User: What is the target, and where does the binder sit on it? These are the sequences.

Target: MSSKSFDNKETRNPSSMAEKEGIVKKGHDEGLKMAISLLEEFGLPLGLLPLEDVIEVGFVRNSGYMWIRQKKKVEHNFKMISKLVSYDPEITGFVSKNLIKKLKGIKAKELMLWPPVSEIIVDNPPTGKIHFKSLAGITKTFPVEAFAAGQ

Starting binder: SPTLEELNALHKEAFPIALGKVIKYEEVKAEAEETGSEEAKAEARRLHREIGEYRRYLFRLEDMIEAQ

Structure prediction before any mutation:
Amino acid sequence: MSSKSFDNKETRNPSSMAEKEGIVKKGHDEGLKMAISLLEEFGLPLGLLPLEDVIEVGFVRNSGYMWIRQKKKVEHNFKMISKLVSYDPEITGFVSKNLIKKLKGIKAKELMLWPPVSEIIVDNPPTGKIHFKSLAGITKTFPVEAFAAGQ
Amino acid sequence: SPTLEELNALHKEAFPIALGKVIKYEEVKAEAEETGSEEAKAEARRLHREIGEYRRYLFRLEDMIEAQ
């Protein structure tokens, strides 16, 4: 390697700055445990993130910033509602009570299209409903049970 | 280069149009399969091509938005 400076470009890697400020769990078991723990803490269904071969999961409590890295894209069919959802190798978002905002890396199939999901919202006070808002502003509503663990 | 706001506006405008074409395509495809109409088959092929163009456009917008 003849020069070190050519790698100093501005990075928008979602995890690079947050790794210095957040808690990071590496490996599948520890990463998955952390992701499930975050879902539970923030009142989100525990089957919402059907991750495979997790490399790492990170979280910055002050901002709510969460990032997930897994080895490959995962496509998961939520059987109760017959919805195919894709999970990219890198997923990021801002987590707070009953809410994930500015979500990147998740898409829900709608016919021949794969609109990106930008927000996931669980009603508070509870109604048994969860809402998926797409980047285009379209909202789809489902029973929370469709995303329970094991679904 | 467009701003994030401009990219989001373009995406919000284009996505409903693409979705409408997909819905129409499914209707026309079903008609073509049921009746064997050559006119319905031709319309389904035109819609399929238009949907492909929109999917590529939407993908480019989404890629640019996520790079922000």

Advisor: The target is a DUF538 family protein from flowering plants. Its site is mostly loop, with a hydrophobic stretch from Leu111 to Pro116, a neighbouring patch from Leu135 to Ile138, and the charged Lys104, Lys107 and Glu110. All structures and outcomes here are computed predictions, with no experiment behind them.

The binder is a 68-residue minibinder. On its first helix, His11, Lys12 and Phe15 meet the patch around target Ala136, while Phe15, Leu19, Val22 and Tyr25 line the hydrophobic stretch. Its second helix contributes Ile51, Arg55, Glu62 and Glu66.

User: What happens in the first trial, with R55S and E66Q in the binder?

Advisor: The pair ranks worse, so the start remains the parent sequence. Arg55 rests against target Leu113, and Glu66 makes a backbone hydrogen bond with target Lys104. The variant has no reliable placement, and the two effects cannot be separated.

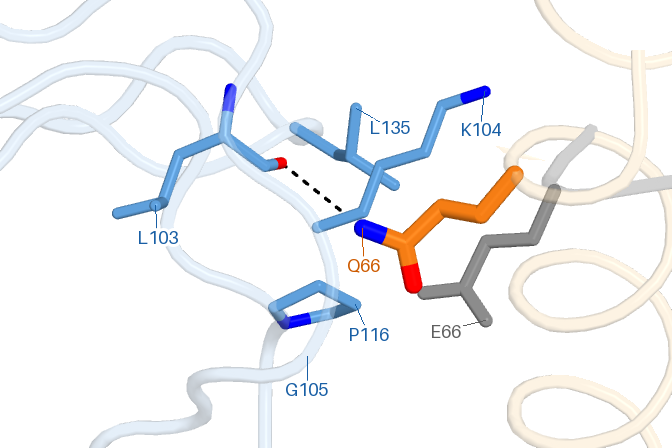
E66Q near target Lys104, Pro116 and Leu135, with the old side chain gray, the new one orange and target residues blue. Dashes in these pictures mark polar contacts in a single prediction; the discussion ignores those that don't recur across predictions.

User: And I51V, on the second helix?

Advisor: It ranks far better and becomes the parent sequence. Valine is one carbon smaller than isoleucine but still touches target Met112. Binder Arg55 now reaches Met112 too, and binder Ala18 and Leu58 meet target Leu113. The smaller side chain may let both helices settle closer around the loop.

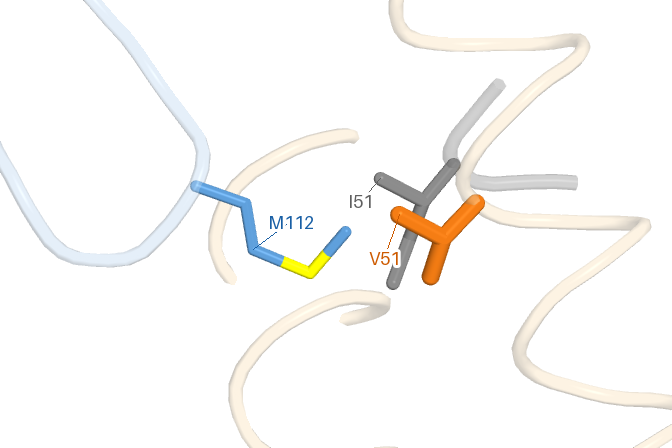
I51V beside target Met112.

User: How do H11L and R55L fare together?

Advisor: They underperform by a wide margin in silico and are dropped. In the parent sequence, His11 lies against target Leu135 and Ala136, while Arg55 touches target Met112 and Leu113 and hydrogen-bonds to the Met112 backbone. A leucine side chain cannot make that bond, but without a dependable model of the complex, either mutation could be responsible.

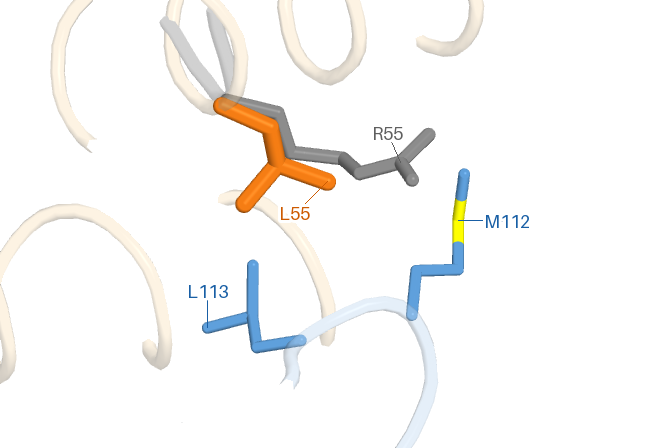
R55L by target Met112 and Leu113, with the variant laid onto the parent's pose.

User: What about K12S with F15V?

Advisor: This trial ranks far worse, and neither is kept. Lys12 only grazes target Ala136, whereas Phe15 spans target Leu113, Pro115, Ala136 and Ile138. The variant's position is uncertain. Losing the ring that bridges both parts of the site is the likelier cause, though it is not isolated.

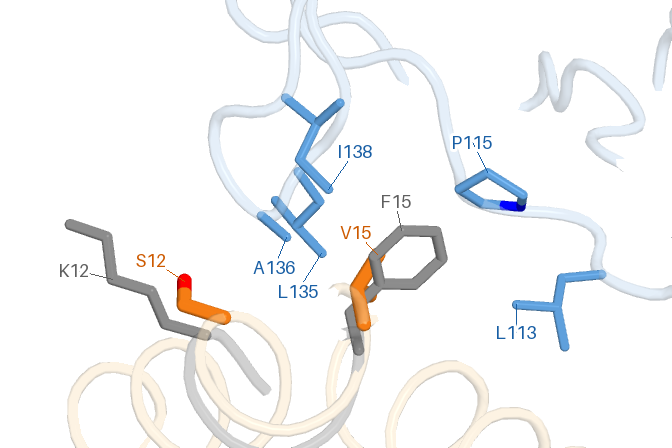
F15V and K12S with target Leu113, Pro115, Leu135, Ala136 and Ile138.

User: What does V22A do?

Advisor: It ranks worse, so valine stays. Val22 touches target Leu111, Met112 and Leu113, while alanine reaches only Leu111. Binder His48 picks up Met112, but Leu58 loses Leu113 and Glu66 loses a salt bridge to target Lys107. In this background, the losses seem to outweigh the gain.

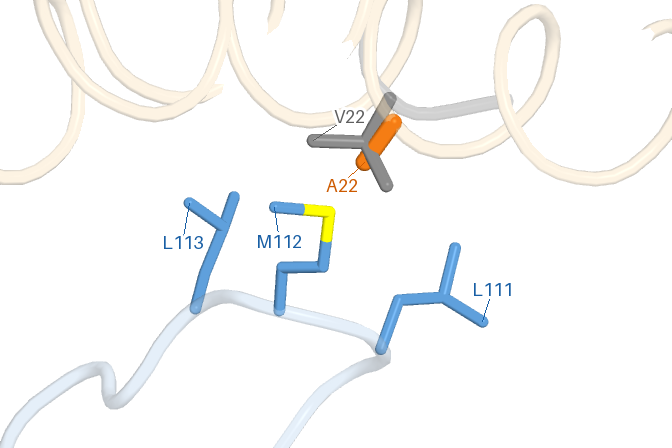
V22A facing target Leu111, Met112 and Leu113.

User: And R55Q by itself?

Advisor: The variant ranks far worse and is set aside. Arginine lies along target Met112 and Leu113 and bonds to the Met112 backbone. Glutamine can also donate a hydrogen bond, but it is shorter and uncharged. No trustworthy arrangement emerges here, so the precise cause is unclear.

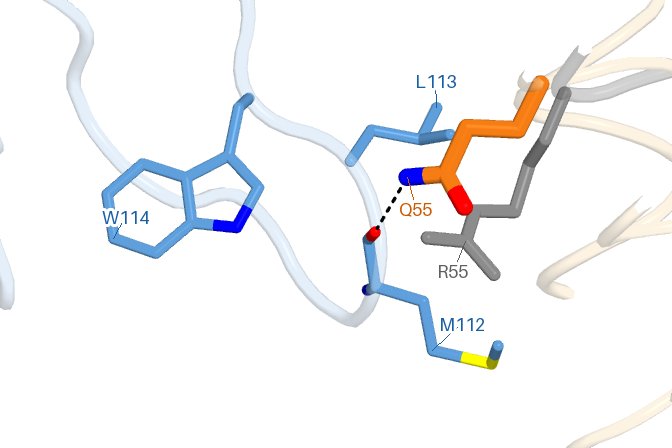
R55Q next to target Met112, Leu113 and Trp114.

User: What comes of P16M, in the first helix?

Advisor: It ranks about the same and is not adopted. Pro16 has no lasting target contact, and methionine just brushes target Ile138. Binder Arg55 stops nestling against target Met112, Leu58 leaves target Leu113, and the Glu66 salt bridge disappears, all with little effect on the ranking.

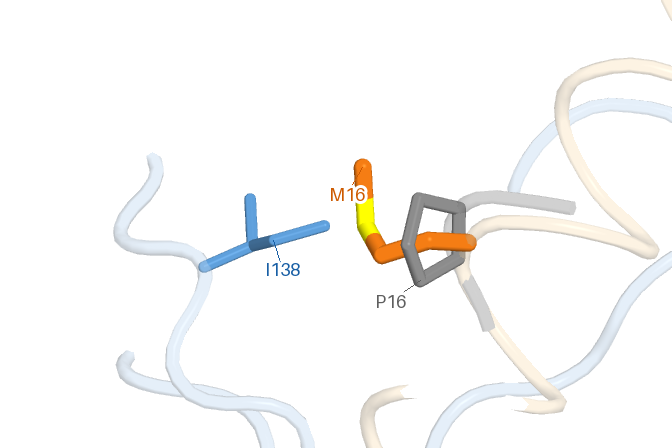
P16M near target Ile138.

User: Suppose H11Y is combined with R55Q?

Advisor: Together they outperform the parent sequence in silico, and both carry forward. Tyr11 covers target Leu135 and Ala136 as histidine does. Gln55 keeps the bond to the target's Met112 backbone but gives up arginine's packing. Binder Lys12 settles onto target Ala136, Glu62 takes over the Lys107 salt bridge from Glu66, and Glu66 is no longer near the like-charged target Asp88.

Since R55Q alone ranks far worse, tyrosine makes the difference in this background, perhaps because its larger ring steadies that end of the interface.

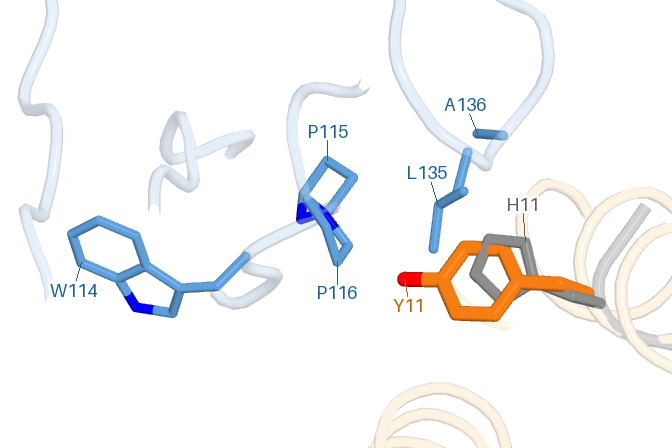
H11Y among target Trp114, Pro115, Pro116, Leu135 and Ala136.

User: How does the trial with V51I and L58Y turn out?

Advisor: It ranks far worse, leaving the parent sequence unchanged. Val51 sits against target Met112, and Leu58 skims target Leu113. Both mutations add bulk, and the variant cannot be placed with confidence. Crowding of the loop would fit the earlier result at position 51.

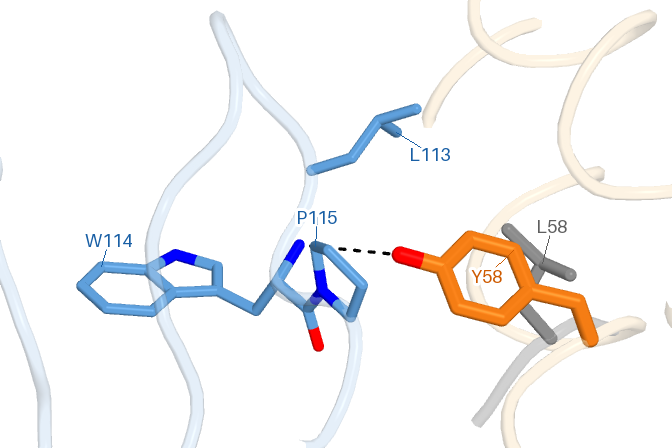
L58Y beside target Leu113, Trp114 and Pro115.

User: And L19K with Q55L?

Advisor: These underperform heavily in silico and are discarded. Leu19 contacts target Leu111 and Leu113, and Gln55 bonds to the target's Met112 backbone. Lysine brings a charge to a greasy surface, and leucine removes a hydrogen-bond donor. Either might explain why no convincing complex is predicted.

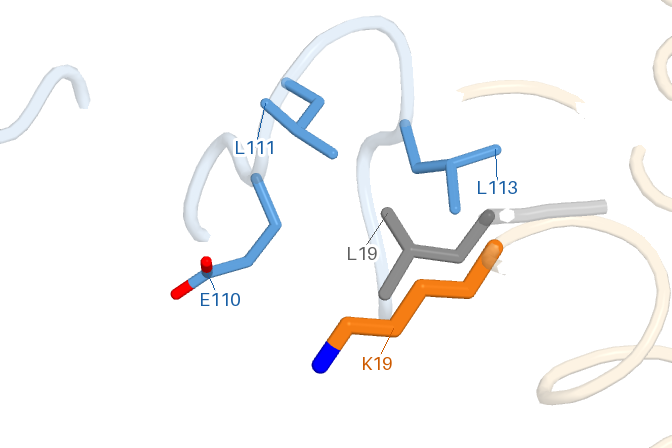
L19K near target Glu110, Leu111 and Leu113.

User: What is the effect of I65A?

Advisor: The design ranks worse, so Ile65 is retained. Isoleucine leans on target Leu135 from the second helix, while alanine makes no stable contact. Binder Ile23 gains target Leu111, apparently too little to offset the lost hydrophobic cover.

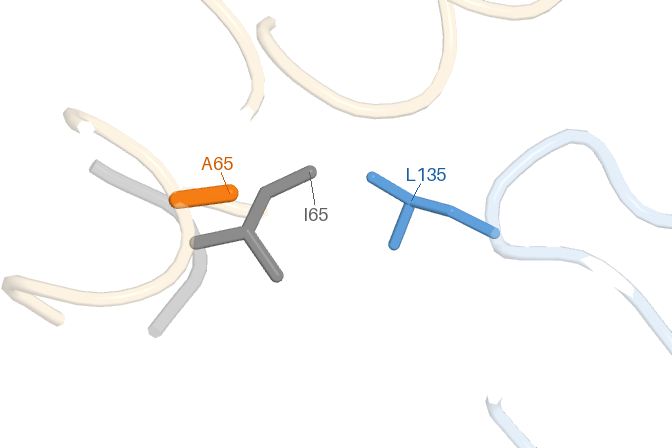
I65A next to target Leu135.

User: What about N8L, V22A and E66D at once?

Advisor: This combination ranks better and becomes the parent sequence. Asn8 hardly reaches target Leu135, whereas leucine presses against it, a good hydrophobic match. Ala22 again keeps only target Leu111, and Asp66 trades the backbone bond with target Lys104 for a faint touch. Binder Ile23 gains Leu111, His48 gains target Met112, Gln55 swaps its hydrogen bond for contact with target Leu113, and Ile65 leaves Leu135.

Leu8 is a plausible contributor, given that V22A alone ranks worse in an earlier background, but no variant isolates it.

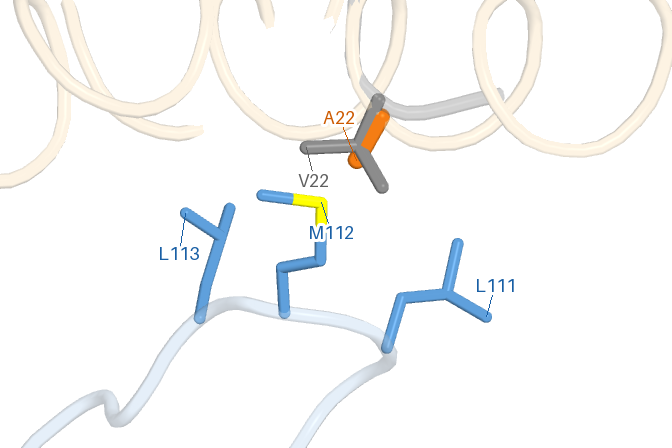
V22A alongside target Leu111, Met112 and Leu113.

User: How does Y25F compare?

Advisor: It comes out roughly level, and Tyr25 stays. Either ring rests on target Met112, which suggests that the hydroxyl adds little.

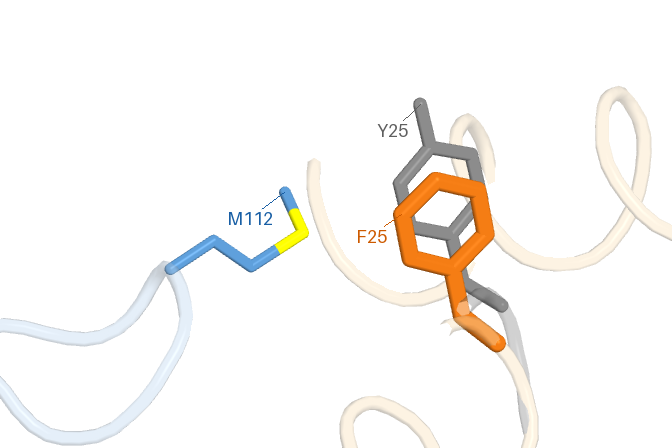
Y25F against target Met112.

User: And T3S with Y11H?

Advisor: The ranking is essentially unchanged, and neither is taken up. Binder position 3 lies in a loop, with no persistent target contact either way. His11 keeps target Leu135 but loses Ala136, as does binder Lys12. Meanwhile, Gln55 bonds to the backbones of target Met112 and Trp114, and binder Phe59 meets Trp114. These gains may compensate, so tyrosine's advantage appears to depend on its surroundings.

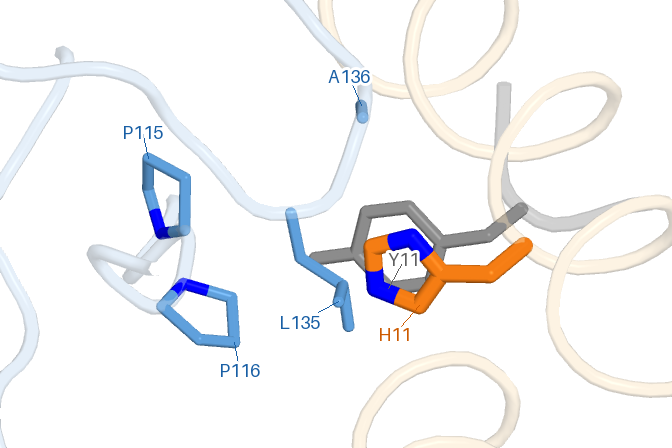
Y11H with target Pro115, Pro116, Leu135 and Ala136.

User: What happens with Y11I, L19F and E62M?

Advisor: The trio ranks far worse and is rejected. Ile11 holds target Leu135 but not Ala136. Phe19 extends beyond target Leu113 to Glu110, Pro115 and Ile138, while binder Phe15 loses Leu113 and Ile23 loses target Leu111. Met62 touches target Lys107 and Pro116 but cannot form glutamate's salt bridge. Despite new contacts along the second helix, the lost charge pair or the disturbed Phe15 could account for the drop.

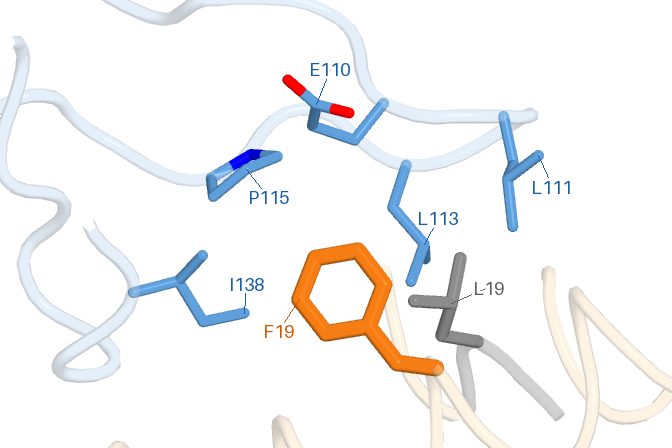
L19F among target Glu110, Leu111, Leu113, Pro115 and Ile138.

User: How about Y11M and L19H?

Advisor: They rank on a par with the parent sequence, which stays. Flexible Met11 keeps target Leu135 and Ala136 and adds Pro116. His19 replaces leucine's firm contact on target Leu113 with light touches there and on Glu110 and Leu111. Binder Gln55 bonds to the target's Trp114 backbone, and Phe59 meets target Lys107 and Trp114. Gains and losses may cancel.

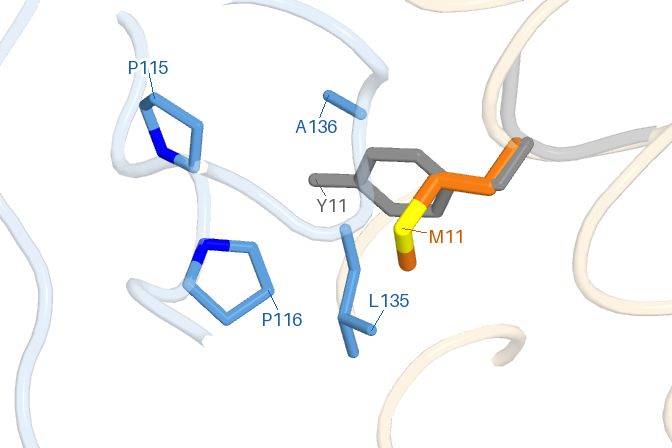
Y11M near target Pro115, Pro116, Leu135 and Ala136.

User: What do A18L, L19V and V51L give?

Advisor: They rank far worse, and none is kept. Leu18 touches target Leu113 as alanine does, but Val19 scarcely reaches it, and Leu51 loses its hold on target Met112. Binder Ala22 shifts from target Leu111 to Met112 and Leu113, and Glu26 meets Met112. Binder Leu8 and Phe15 lose Leu135 and Leu113, respectively. This suggests a displaced first helix, with no single mutation clearly to blame.

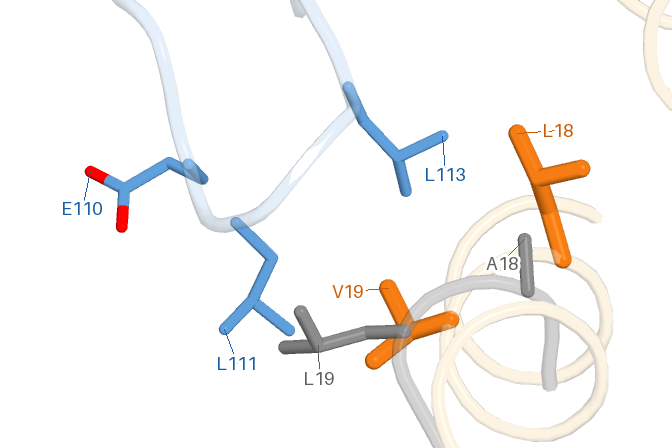
L19V and A18L by target Glu110, Leu111 and Leu113.

User: And L19F alone?

Advisor: It makes no clear difference to the ranking, so Leu19 remains. The ring keeps target Leu113 and adds Glu110 and Leu111. Binder Gln55 regains its bond to the target's Met112 backbone, and Phe59 meets target Trp114. Extra contacts therefore need not improve a design, and L19F alone does not explain the drop seen with Y11I and E62M.

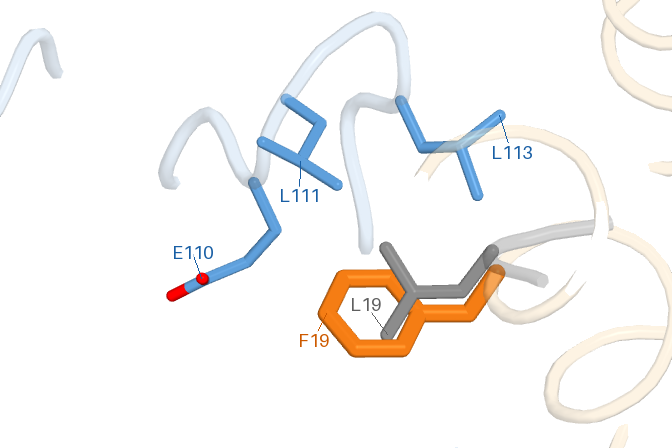
L19F beside target Glu110, Leu111 and Leu113.

User: How do F15H, L19M and A22G fare?

Advisor: This variant underperforms sharply in silico and is not carried forward. His15 keeps target Pro115 and Ala136 but loses Leu113 and Ile138. Met19 adds target Glu110 and Leu111 to Leu113, while Gly22 retains only a trace of alanine's contact with Leu111. A smaller, more polar ring and a helix-loosening glycine are both plausible causes.

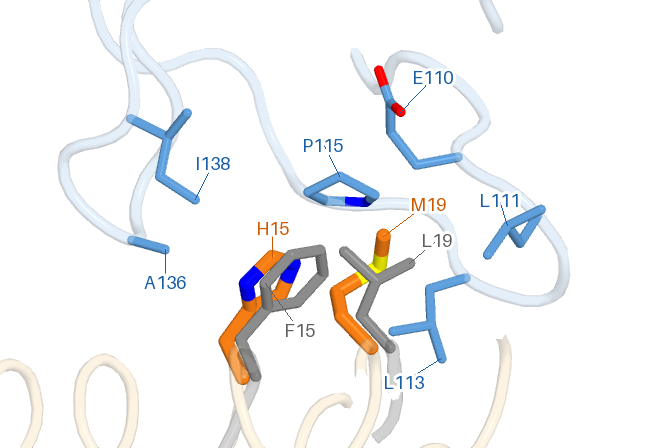
F15H and L19M with target Glu110, Leu111, Leu113, Pro115, Ala136 and Ile138.

User: Which design is best overall?

Advisor: The one carrying N8L, H11Y, V22A, I51V, R55Q and E66D. It ranks far better than the start, and its interface is predicted with confidence.

Final binder: SPTLEELLALYKEAFPIALGKAIKYEEVKAEAEETGSEEAKAEARRLHREVGEYQRYLFRLEDMIDAQ

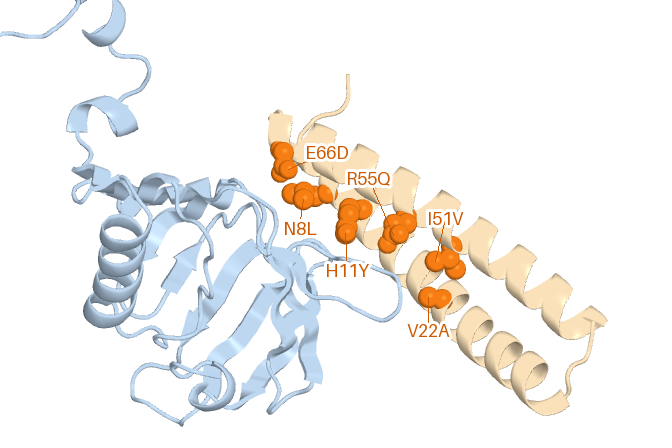
The final complex, with the target pale blue, the binder pale orange and side chains that differ from the start as orange spheres.

User: What does this target want from a binder?

Advisor: The predictions favor closely fitted hydrophobic cover over target Leu111 to Pro116 and around Leu135. Binder Phe15 bridges these regions, and both variants replacing it rank far worse, although each has other mutations. Leu8 and Tyr11 cover target Leu135, with histidine or methionine at 11 tolerated in some combinations. Position 19 accepts leucine or phenylalanine, and position 25 tyrosine or phenylalanine.

Beside target Met112 and Leu113, the predictions favor compact side chains, most clearly Val51. Position 55 appears to suit a hydrogen-bond donor, though glutamine there, like alanine at 22, comes out ahead only alongside other mutations. Glu62 supplies a charge partner for target Lys107.

On the less certain evidence of combined mutations, the things to avoid are extra bulk at binder positions 18 and 58, lysine at 19, glycine at 22, leucine at 55 and a smaller side chain at 15.